Redesigning an antibody Fv against azurin

Target, azurin from Pseudomonadota: MIRPSLVAGLLGLCSLPLWAAPPCSVDLEASDRIAYDRELIEVSRSCREFTVNLRHSGTQEKTRMGHNWVLVRAADLPAVHDSGLLGGFANGFVQPGDARVIAASRLLGGGESQAVTFAVSRLQPGEQYRFFCSFPGHGGLMQGRLRLVD

Starting Fv: VH: EVQLVESGGGVVQPGRSLRLSCAASGFTFSDYAMHWVRQAPGKGLEWVAVILIGGFSKYYADSVKGRFTISRDNSKSTLYLQMNNLRAEDTAVYYCARDGWSGGDPGTSGFFSLAYWGQGTLVTVSS VL: QSVLTQPPSVSAAPGQKVTISCSGSSSNIGVEFASWYQQLPGTAPKLLIYDNDERPSGIPDRFSGSKSGTSATLGITGLQTGDEADYYCGTFDSSSLSLVFGGGTKLTVL

Structure prediction before any mutation:
Amino acid sequence: MIRPSLVAGLLGLCSLPLWAAPPCSVDLEASDRIAYDRELIEVSRSCREFTVNLRHSGTQEKTRMGHNWVLVRAADLPAVHDSGLLGGFANGFVQPGDARVIAASRLLGGGESQAVTFAVSRLQPGEQYRFFCSFPGHGGLMQGRLRLVD
Amino acid sequence: EVQLVESGGGVVQPGRSLRLSCAASGFTFSDYAMHWVRQAPGKGLEWVAVILIGGFSKYYADSVKGRFTISRDNSKSTLYLQMNNLRAEDTAVYYCARDGWSGGDPGTSGFFSLAYWGQGTLVTVSS
Amino acid sequence: QSVLTQPPSVSAAPGQKVTISCSGSSSNIGVEFASWYQQLPGTAPKLLIYDNDERPSGIPDRFSGSKSGTSATLGITGLQTGDEADYYCGTFDSSSLSLVFGGGTKLTVL
């Protein structure tokens, strides 16, 4: 004769949502497949500064598969990309002193990393921002959005 | 076959203007940065200017900055050089040259090399 | 004065080998790609070597390029009388944000 014992757990405790401060940094991977590992970076208004930790996860040399991270207003991307070609390797394919560039990493080869920090006050609410790789031929394949959030 | 044909050279007096053209054929013109290079009689090569693929960026040697303007018309596959306030030292054969790098291709193969050249057009600035 | 320094002339007999040097700096040859051009008498320049050591299609393998430190070198083996020409090195110079050429080297084949 049967008797399975079912005791339902009744303890519905300690499941309260926790509010954490938004991080003021993000890890970003750029690979030998000419791609970043994310298409969107969100920056909290609560951050005074924001840091992008760029890592080139590939193995190819800088001269063949260089990657950087260049932050601009969306409207400025085509012109900054075009003029960056004359920056050459020495300037990481960014024109020296280009006022349209909000932040930029140096050009990385495979296995290299850099942290890039910028003041969040450089961003305006409602403005559209893009990040891209300025290495020749990469900008159309390697870009994403950056936006200011609460 | 890639061809670049310059025209518009001639004899002009100092202080005058001249406009050079370079007709391009045998390739997708809009995919390449284009250059002007000059060579004074008996002298070496001197880079003059470049116009990049996006059409936003133009760069000049210091010797011509503010006097020369490079431009392109992709619908006509034609490169131009407007030369104002010409000086005796601007006397040279002017070559049109195509950058080796294709903007449709990722990487740097041929970047800042001059893969194809026209035959040149002579500009003489003389009183 | 050229940003890139080349010997003004070199000479050798047919069948021999020559090298032509191109001395630059850390703002050009040291960090950017080198290229080499041949200019036969009365003609436009022709690209011989790009990306330091690559040959365009149609350039025979007796032409070679290399780079070490801030210098580039053009090598020519099996010299022919048709190789008599002026030879120029070229590269991007990051200090002036422009292409620059060497002063040229006249090759004489005796």
């Amino acid at each position: 004769m049967i008797r399975p014992s079912l005791v339902a757990g009744l303890l519905g405790l300690c499941s309260l949502p926790l509010w954490a401060a938004p991080p003021c940094s993000v890890d970003l991977e750029a690979s030998d497949r000419i791609a970043y590992d994310r298409e969107l970076i969100e920056v909290s208004r609560s951050c005074r500064e924001f840091t992008v930790n760029l890592r080139h996860s590939g193995t190819q040399e800088k001269t063949r598969m260089g990657h950087n991270w260049v932050l601009v207003r969306a409207a400025d991307l085509p012109a900054v990309h075009d003029s960056g070609l004359l920056g050459g390797f020495a300037n990481g394919f960014v024109q020296p002193g280009d006022a349209r560039v909000i932040a930029a990493s140096r050009l990385l080869g495979g296995g290299e990393s850099q942290a890039v920090t910028f003041a969040v006050s450089r961003l305006q609410p409602g403005e559209q921002y893009r990040f891209f790789c300025s290495f020749p031929g990469h900008g159309g394949l390697m870009q994403g959005r950056l936006r200011l959030v609460d | 076959e890639v061809q670049l044909v310059e025209s518009g050279g001639g004899v002009v007096q100092p202080g005058r203007s001249l406009r050079l053209s370079c007709a391009a054929s045998g390739f997708t013109f809009s995919d390449y940065a284009m250059h002007w290079v000059r060579q004074a009689p008996g002298k070496g090569l001197e880079w003059v200017a470049v116009i990049l693929i996006g059409g936003f960026s133009k760069y000049y040697a210091d010797s011509v900055k503010g006097r020369f303007t490079i431009s392109r018309d992709n619908s006509k596959s034609t490169l131009y050089l407007q030369m104002n306030n010409l000086r005796a030292e601007d006397t040279a054969v002017y070559y049109c040259a195509r950058d080796g790098w294709s903007g449709g291709d990722p990487g740097t193969s041929g970047f800042f090399s001059l893969a194809y050249w026209g035959q040149g057009t002579l500009v003489t600035v003389s009183s | 004065q050229s940003v890139l320094t080349q010997p003004p002339s070199v000479s050798a007999a047919p069948g021999q080998k020559v090298t032509i040097s191109c001395s630059g700096s850390s703002s050009n040859i040291g960090v950017e790609f080198a290229s080499w051009y041949q200019q036969l008498p009365g003609t436009a320049p022709k690209l011989l070597i790009y990306d330091n050591d690559e040959r365009p299609s149609g350039i025979p393998d007796r032409f070679s390029g290399s780079k070490s430190g801030t210098s580039a070198t053009l090598g020519i083996t099996g010299l022919q009388t048709g190789d008599e020409a002026d030879y120029y090195c070229g590269t991007f110079d990051s200090s002036s944000l422009s292409l620059v050429f060497g002063g040229g080297t006249k090759l004489t084949v005796l």

The starting antibody covered azurin's helix around D82, L85 and L86, plus loops carrying T63, F89 and P136. Heavy-chain CDR-H2 lay along the helix, CDR-H3 reached toward P136, and the light chain met the target around F89. Numbering is sequential along each chain. All structures and outcomes here were computed, with effects judged by comparing predicted interfaces, and nothing was measured.

The first design was heavy-chain F56T + G107Y, and its predicted hold on the target was much tighter. In CDR-H3, glycine had offered only a backbone hydrogen bond to azurin P136. Tyrosine instead made one to R64 and rested against M65, while light-chain D51 gained a salt bridge to R64. In CDR-H2, threonine gave up phenylalanine's contacts with target P78 and A79. Reaching the R64 loop plausibly outweighed that loss, though neither swap was tested alone. This became the running best.

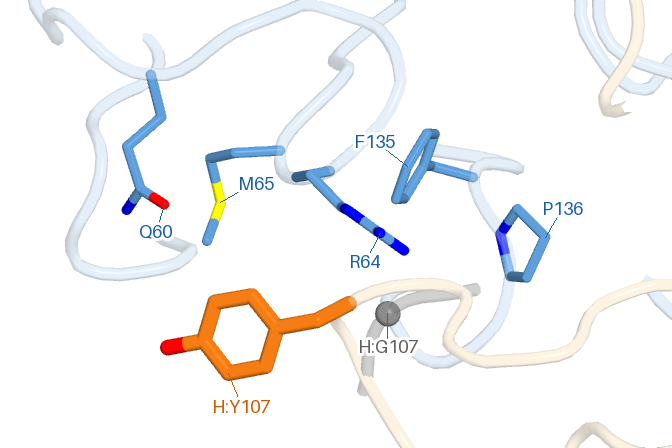
Heavy-chain G107Y near azurin R64, M65 and P136, with the old side chain gray, the new one orange and target residues blue. In every panel, a dashed line is a polar contact in that particular model; only those that persist from model to model count as bonds in the text.

With heavy-chain G54R + D105W and light-chain E54Q, the modelled interaction suffered badly. Arginine lay against azurin D82 but lost glycine's backbone hydrogen bond to it. Tryptophan reached target I34 and M65 while heavy-chain Y107 lost M65, suggesting that the rings competed for space. The light-chain swap stayed peripheral, and all were dropped.

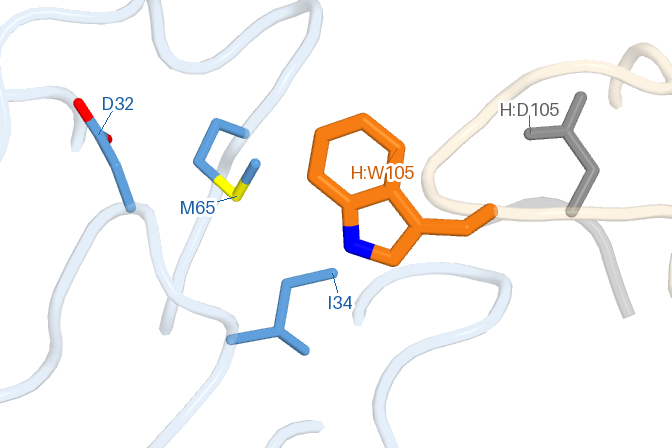
Heavy-chain D105W beside azurin D32, I34 and M65.

Heavy-chain G54L + T108R + F111V was predicted to be beneficial for binding. Leucine kept the backbone bond to azurin D82 and added side-chain contact. Arginine retained the bond to the target's T63 backbone and traded F89 for F93, which the shortened residue 111 had released, along with P136. Arginine's long, flat-ended side chain suits aromatic neighbours, and valine may have made room for it. Although the light-chain salt bridge disappeared, these swaps were carried forward.

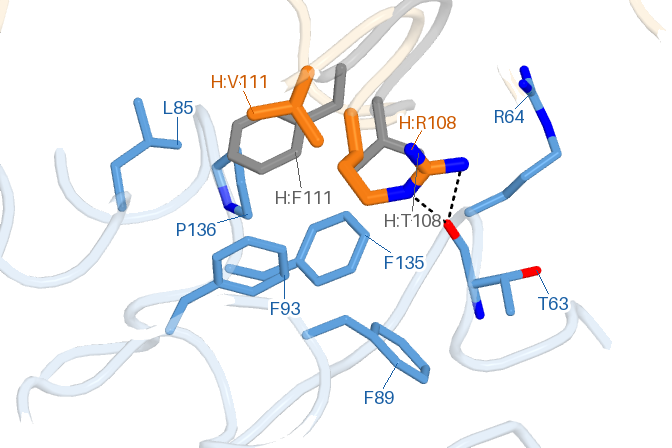
Heavy-chain T108R + F111V among azurin T63, L85, F93, F135 and P136.

With heavy-chain I53L + P106T and light-chain F92Y in place, the binder roughly matched the running best in predicted binding. Threonine kept proline's contacts with azurin I34 and H138 and spread onto G137. Tyrosine hydrogen-bonded to the target's L86 backbone but left G87, and residue 53 still only grazed D82. Heavy-chain Y59 lost its bond to target Q95. Gains and losses apparently cancelled, and nothing was kept.

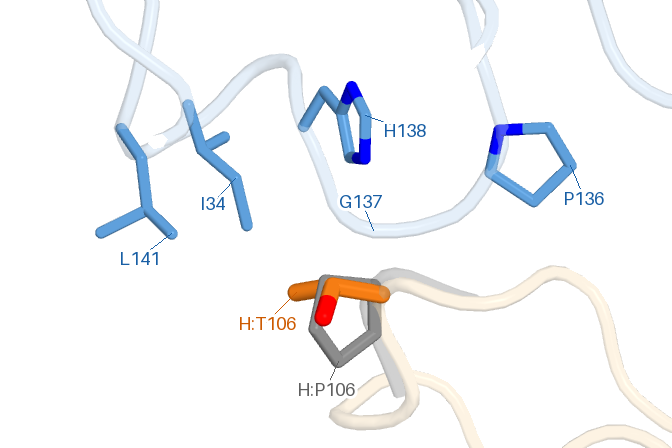
Heavy-chain P106T beside azurin I34, G137 and H138.

The heavy-chain L54R + S57K + D105K variant was predicted to bind far worse, and it docked differently. Residue 54 left azurin D82 for the fringe of D37, residue 57 left S83 to bond with the Q143 backbone, and residue 105 ended up near R64. Long cationic side chains may not have fitted along the helix, even beside an aspartate. The design was discarded.

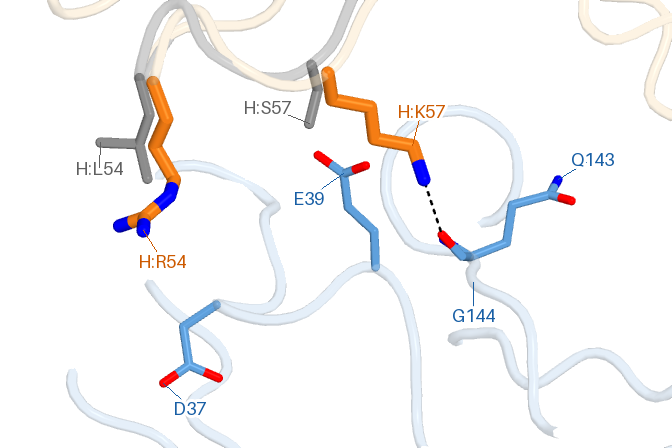
Heavy-chain S57K + L54R near azurin D37, E39 and Q143, with the old binder laid onto the new pose.

Heavy-chain I53L + Y107F with light-chain F92L reduced the computed affinity. Phenylalanine preserved tyrosine's contacts with azurin R64 and M65, and residue 53 gained a backbone bond to D82. However, the light-chain leucine no longer covered target G87 and G88, and heavy-chain R108 lost its bond to T63. Glycines expose flat backbone, which a ring probably covers better than a branched side chain. The running best stood.

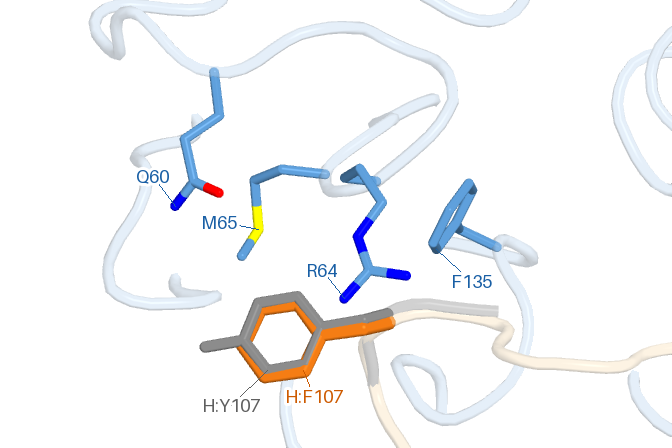
Heavy-chain Y107F beside azurin Q60, R64 and M65.

Next came heavy-chain I53L with light-chain F92Y, and the predicted grip was much looser. Residue 53 bonded to azurin D82 and tyrosine to the L86 backbone, but the light chain lost contact with G87, and heavy-chain V50 with L86. These modest changes hardly explain so large a drop. The same pair had been neutral alongside heavy-chain P106T, so that swap may have compensated. The pair was rejected.

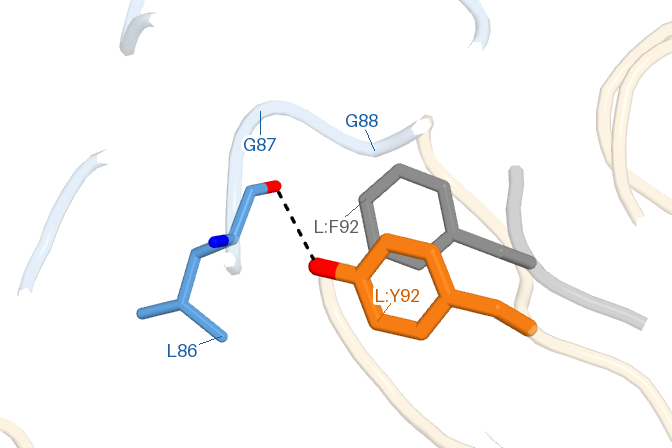
Light-chain F92Y against azurin L86, G87 and G88.

The modelled interaction also suffered with heavy-chain L52F + R108P. Proline touched azurin R64 and F89 and kept F135 and P136, but gave up F93 and the bond to T63, having no hydrogen-bond donor. Phenylalanine at 52 lost target S83, and heavy-chain V50 slipped off L86, perhaps through crowding. Neither swap was kept.

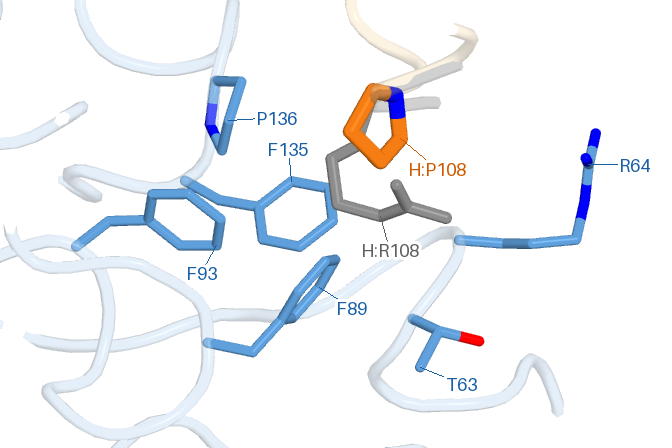
Heavy-chain R108P among azurin T63, R64, F89, F93 and P136.

Heavy-chain L52S + I53L + K58T, all in CDR-H2, was computed to be beneficial. Serine gave up leucine's contacts with azurin S83 and L85 but hydrogen-bonded to D82. The backbones of heavy-chain L53 and G55 now bonded to D82 too, and T56 reached target A79. Residue 58 went from no lasting contact to brushing L86. A smaller, polar residue at 52 probably let the loop close around the carboxylate, though the credit belongs to the set. This became the running best.

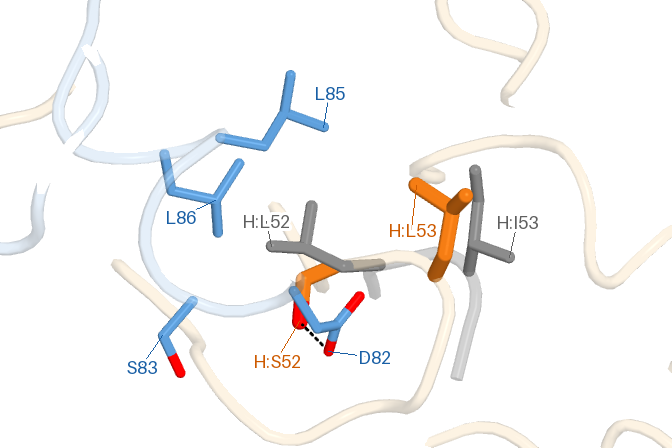
Heavy-chain L52S + I53L beside azurin D82, S83, L85 and L86.

With heavy-chain V50T and light-chain F33Y, the binder fell short of the running best in predicted binding. Threonine still touched azurin L86, but brought a hydroxyl to a greasy contact. Tyrosine kept T63 and F89 and added a bond to the target's T63 backbone, while heavy-chain R108 lost its own, so the new bond may simply have displaced the old. Heavy-chain G55 also let go of D82. Both swaps were dropped.

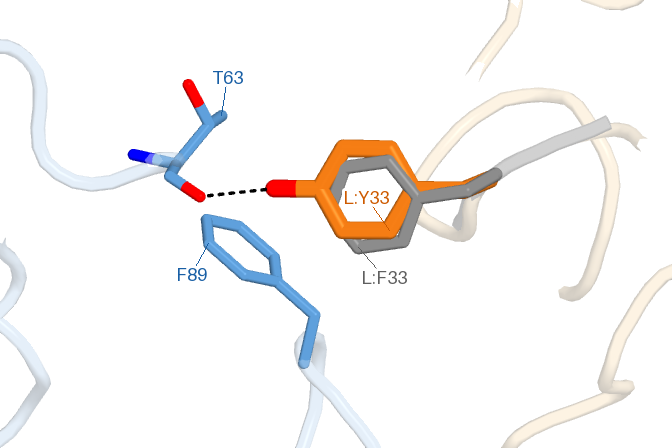
Light-chain F33Y beside azurin T63 and F89.

The heavy-chain S52T + S57D + D105S variant was expected to bind worse. Threonine reproduced serine's contacts, aspartate kept the bond to azurin Q95 and added contact with L86, and residue 105 remained marginal. The losses fell on neighbours, with heavy-chain G55 releasing target D82 and T56 losing its bonds to A79 and S83. An extra methyl, or negative charge near D82, may have disturbed the loop. The running best stayed.

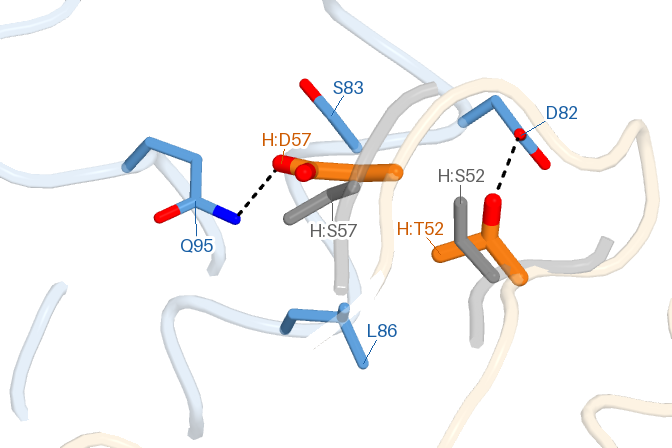
Heavy-chain S57D + S52T near azurin D82, S83, L86 and Q95.

Heavy-chain L53H + R108T with light-chain V31I sharply reduced the predicted affinity. Histidine added a bond to azurin D82 and isoleucine picked up F89, but residue 108 lost T63, F93, F135 and P136. Threonine had made good contacts there in the starting antibody, so its fit probably depended on surroundings since altered, such as heavy-chain F111. This design was set aside.

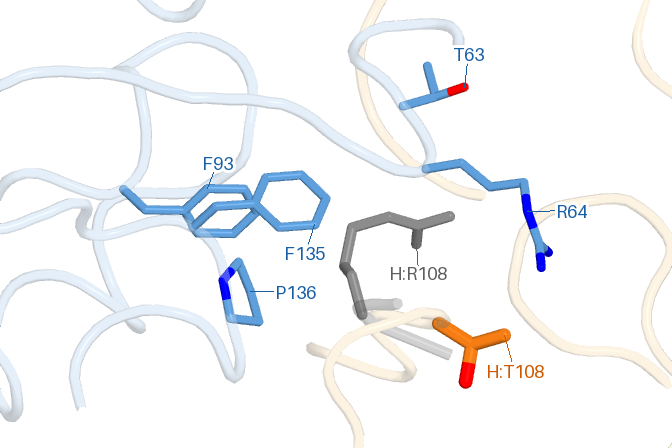
Heavy-chain R108T near azurin T63, F93, F135 and P136.

With heavy-chain S52Y + S57T + T58R, the computed hold was looser. Tyrosine lay against azurin L85 and L86 but lost serine's bond to D82, and heavy-chain G55 and T56 lost bonds to D82 and A79, respectively. Threonine at 57 traded target Q95 for bonds to D82 and S83, while arginine found no lasting partner. Bulk at 52 plausibly pried the loop open, and nothing was carried forward.

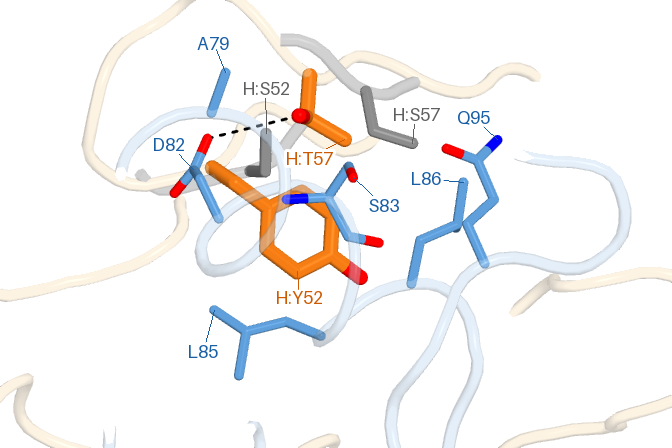
Heavy-chain S57T + S52Y beside azurin D82, S83, L85, L86 and Q95.

Under heavy-chain T56D + G103N + Y107F, the predicted interaction suffered heavily. Aspartate gained a salt bridge to azurin R100, but lost threonine's side-chain bonds to A79, S83 and D82 and set like charges together. Residue 103 stayed clear of the target. Phenylalanine shifted from target R64 to I34, and heavy-chain R108 lost T63, F93 and F135. Both loops seem to have loosened, and the swaps were rejected.

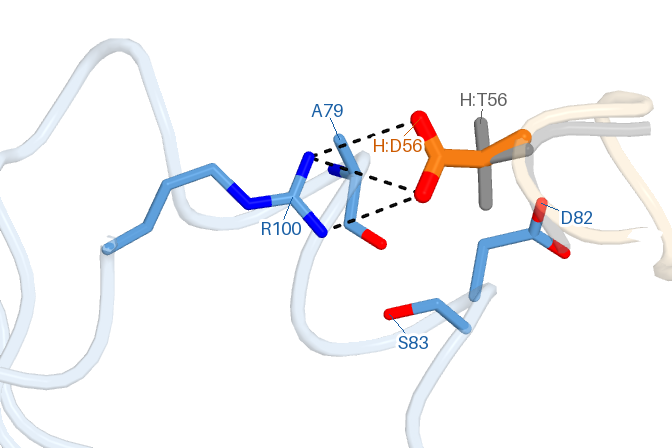
Heavy-chain T56D near azurin A79, D82, S83 and R100.

Heavy-chain V50F with light-chain F92P + S94N was strongly detrimental to modelled binding. Proline abandoned azurin G87 and G88, and asparagine touched A90 but lost serine's backbone bond to N91. The larger residue 50 reached target L85, yet CDR-H2 lost bonds to D82 and S83, possibly because it was pushed aside. These swaps were dropped too.

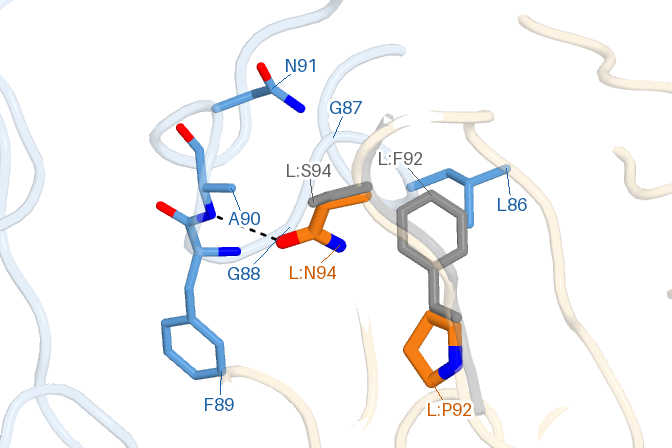
Light-chain S94N + F92P along azurin L86 through N91.

The best design overall carried heavy-chain L52S + I53L + G54L + F56T + K58T + G107Y + T108R + F111V, with the light chain unchanged. It had a confidently modelled interface and was predicted to bind far better than the starting antibody.

Final Fv: VH: EVQLVESGGGVVQPGRSLRLSCAASGFTFSDYAMHWVRQAPGKGLEWVAVISLLGTSTYYADSVKGRFTISRDNSKSTLYLQMNNLRAEDTAVYYCARDGWSGGDPYRSGVFSLAYWGQGTLVTVSS VL: QSVLTQPPSVSAAPGQKVTISCSGSSSNIGVEFASWYQQLPGTAPKLLIYDNDERPSGIPDRFSGSKSGTSATLGITGLQTGDEADYYCGTFDSSSLSLVFGGGTKLTVL

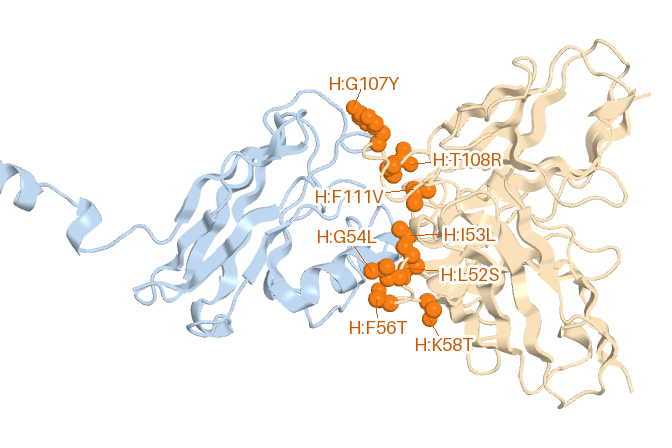
The final complex, with azurin pale blue, the binder pale orange and side chains that differ from the start as orange spheres.

Bearing in mind that swaps came in groups, the predictions favor surrounding azurin D82 with hydrogen-bond donors, supplied by the heavy-chain backbone at 53 to 56 and small hydroxyl side chains at 52 and 56. Target L85 and L86 suit nonpolar partners such as heavy-chain V50, W101, V111 and F112. In CDR-H3, the predictions favor tyrosine at 107 against target R64 and M65, and arginine at 108, with valine at 111, to link T63 to F93, F135 and P136. On the light chain, they favor phenylalanine at 92 over target G87 and G88, with E32 bonding to the F89 and A90 backbone. They argue against aromatic bulk at heavy-chain 50 or 52, against new charges of either sign at 54, 56 or 57, and against adding a hydrogen bond at the expense of existing ones.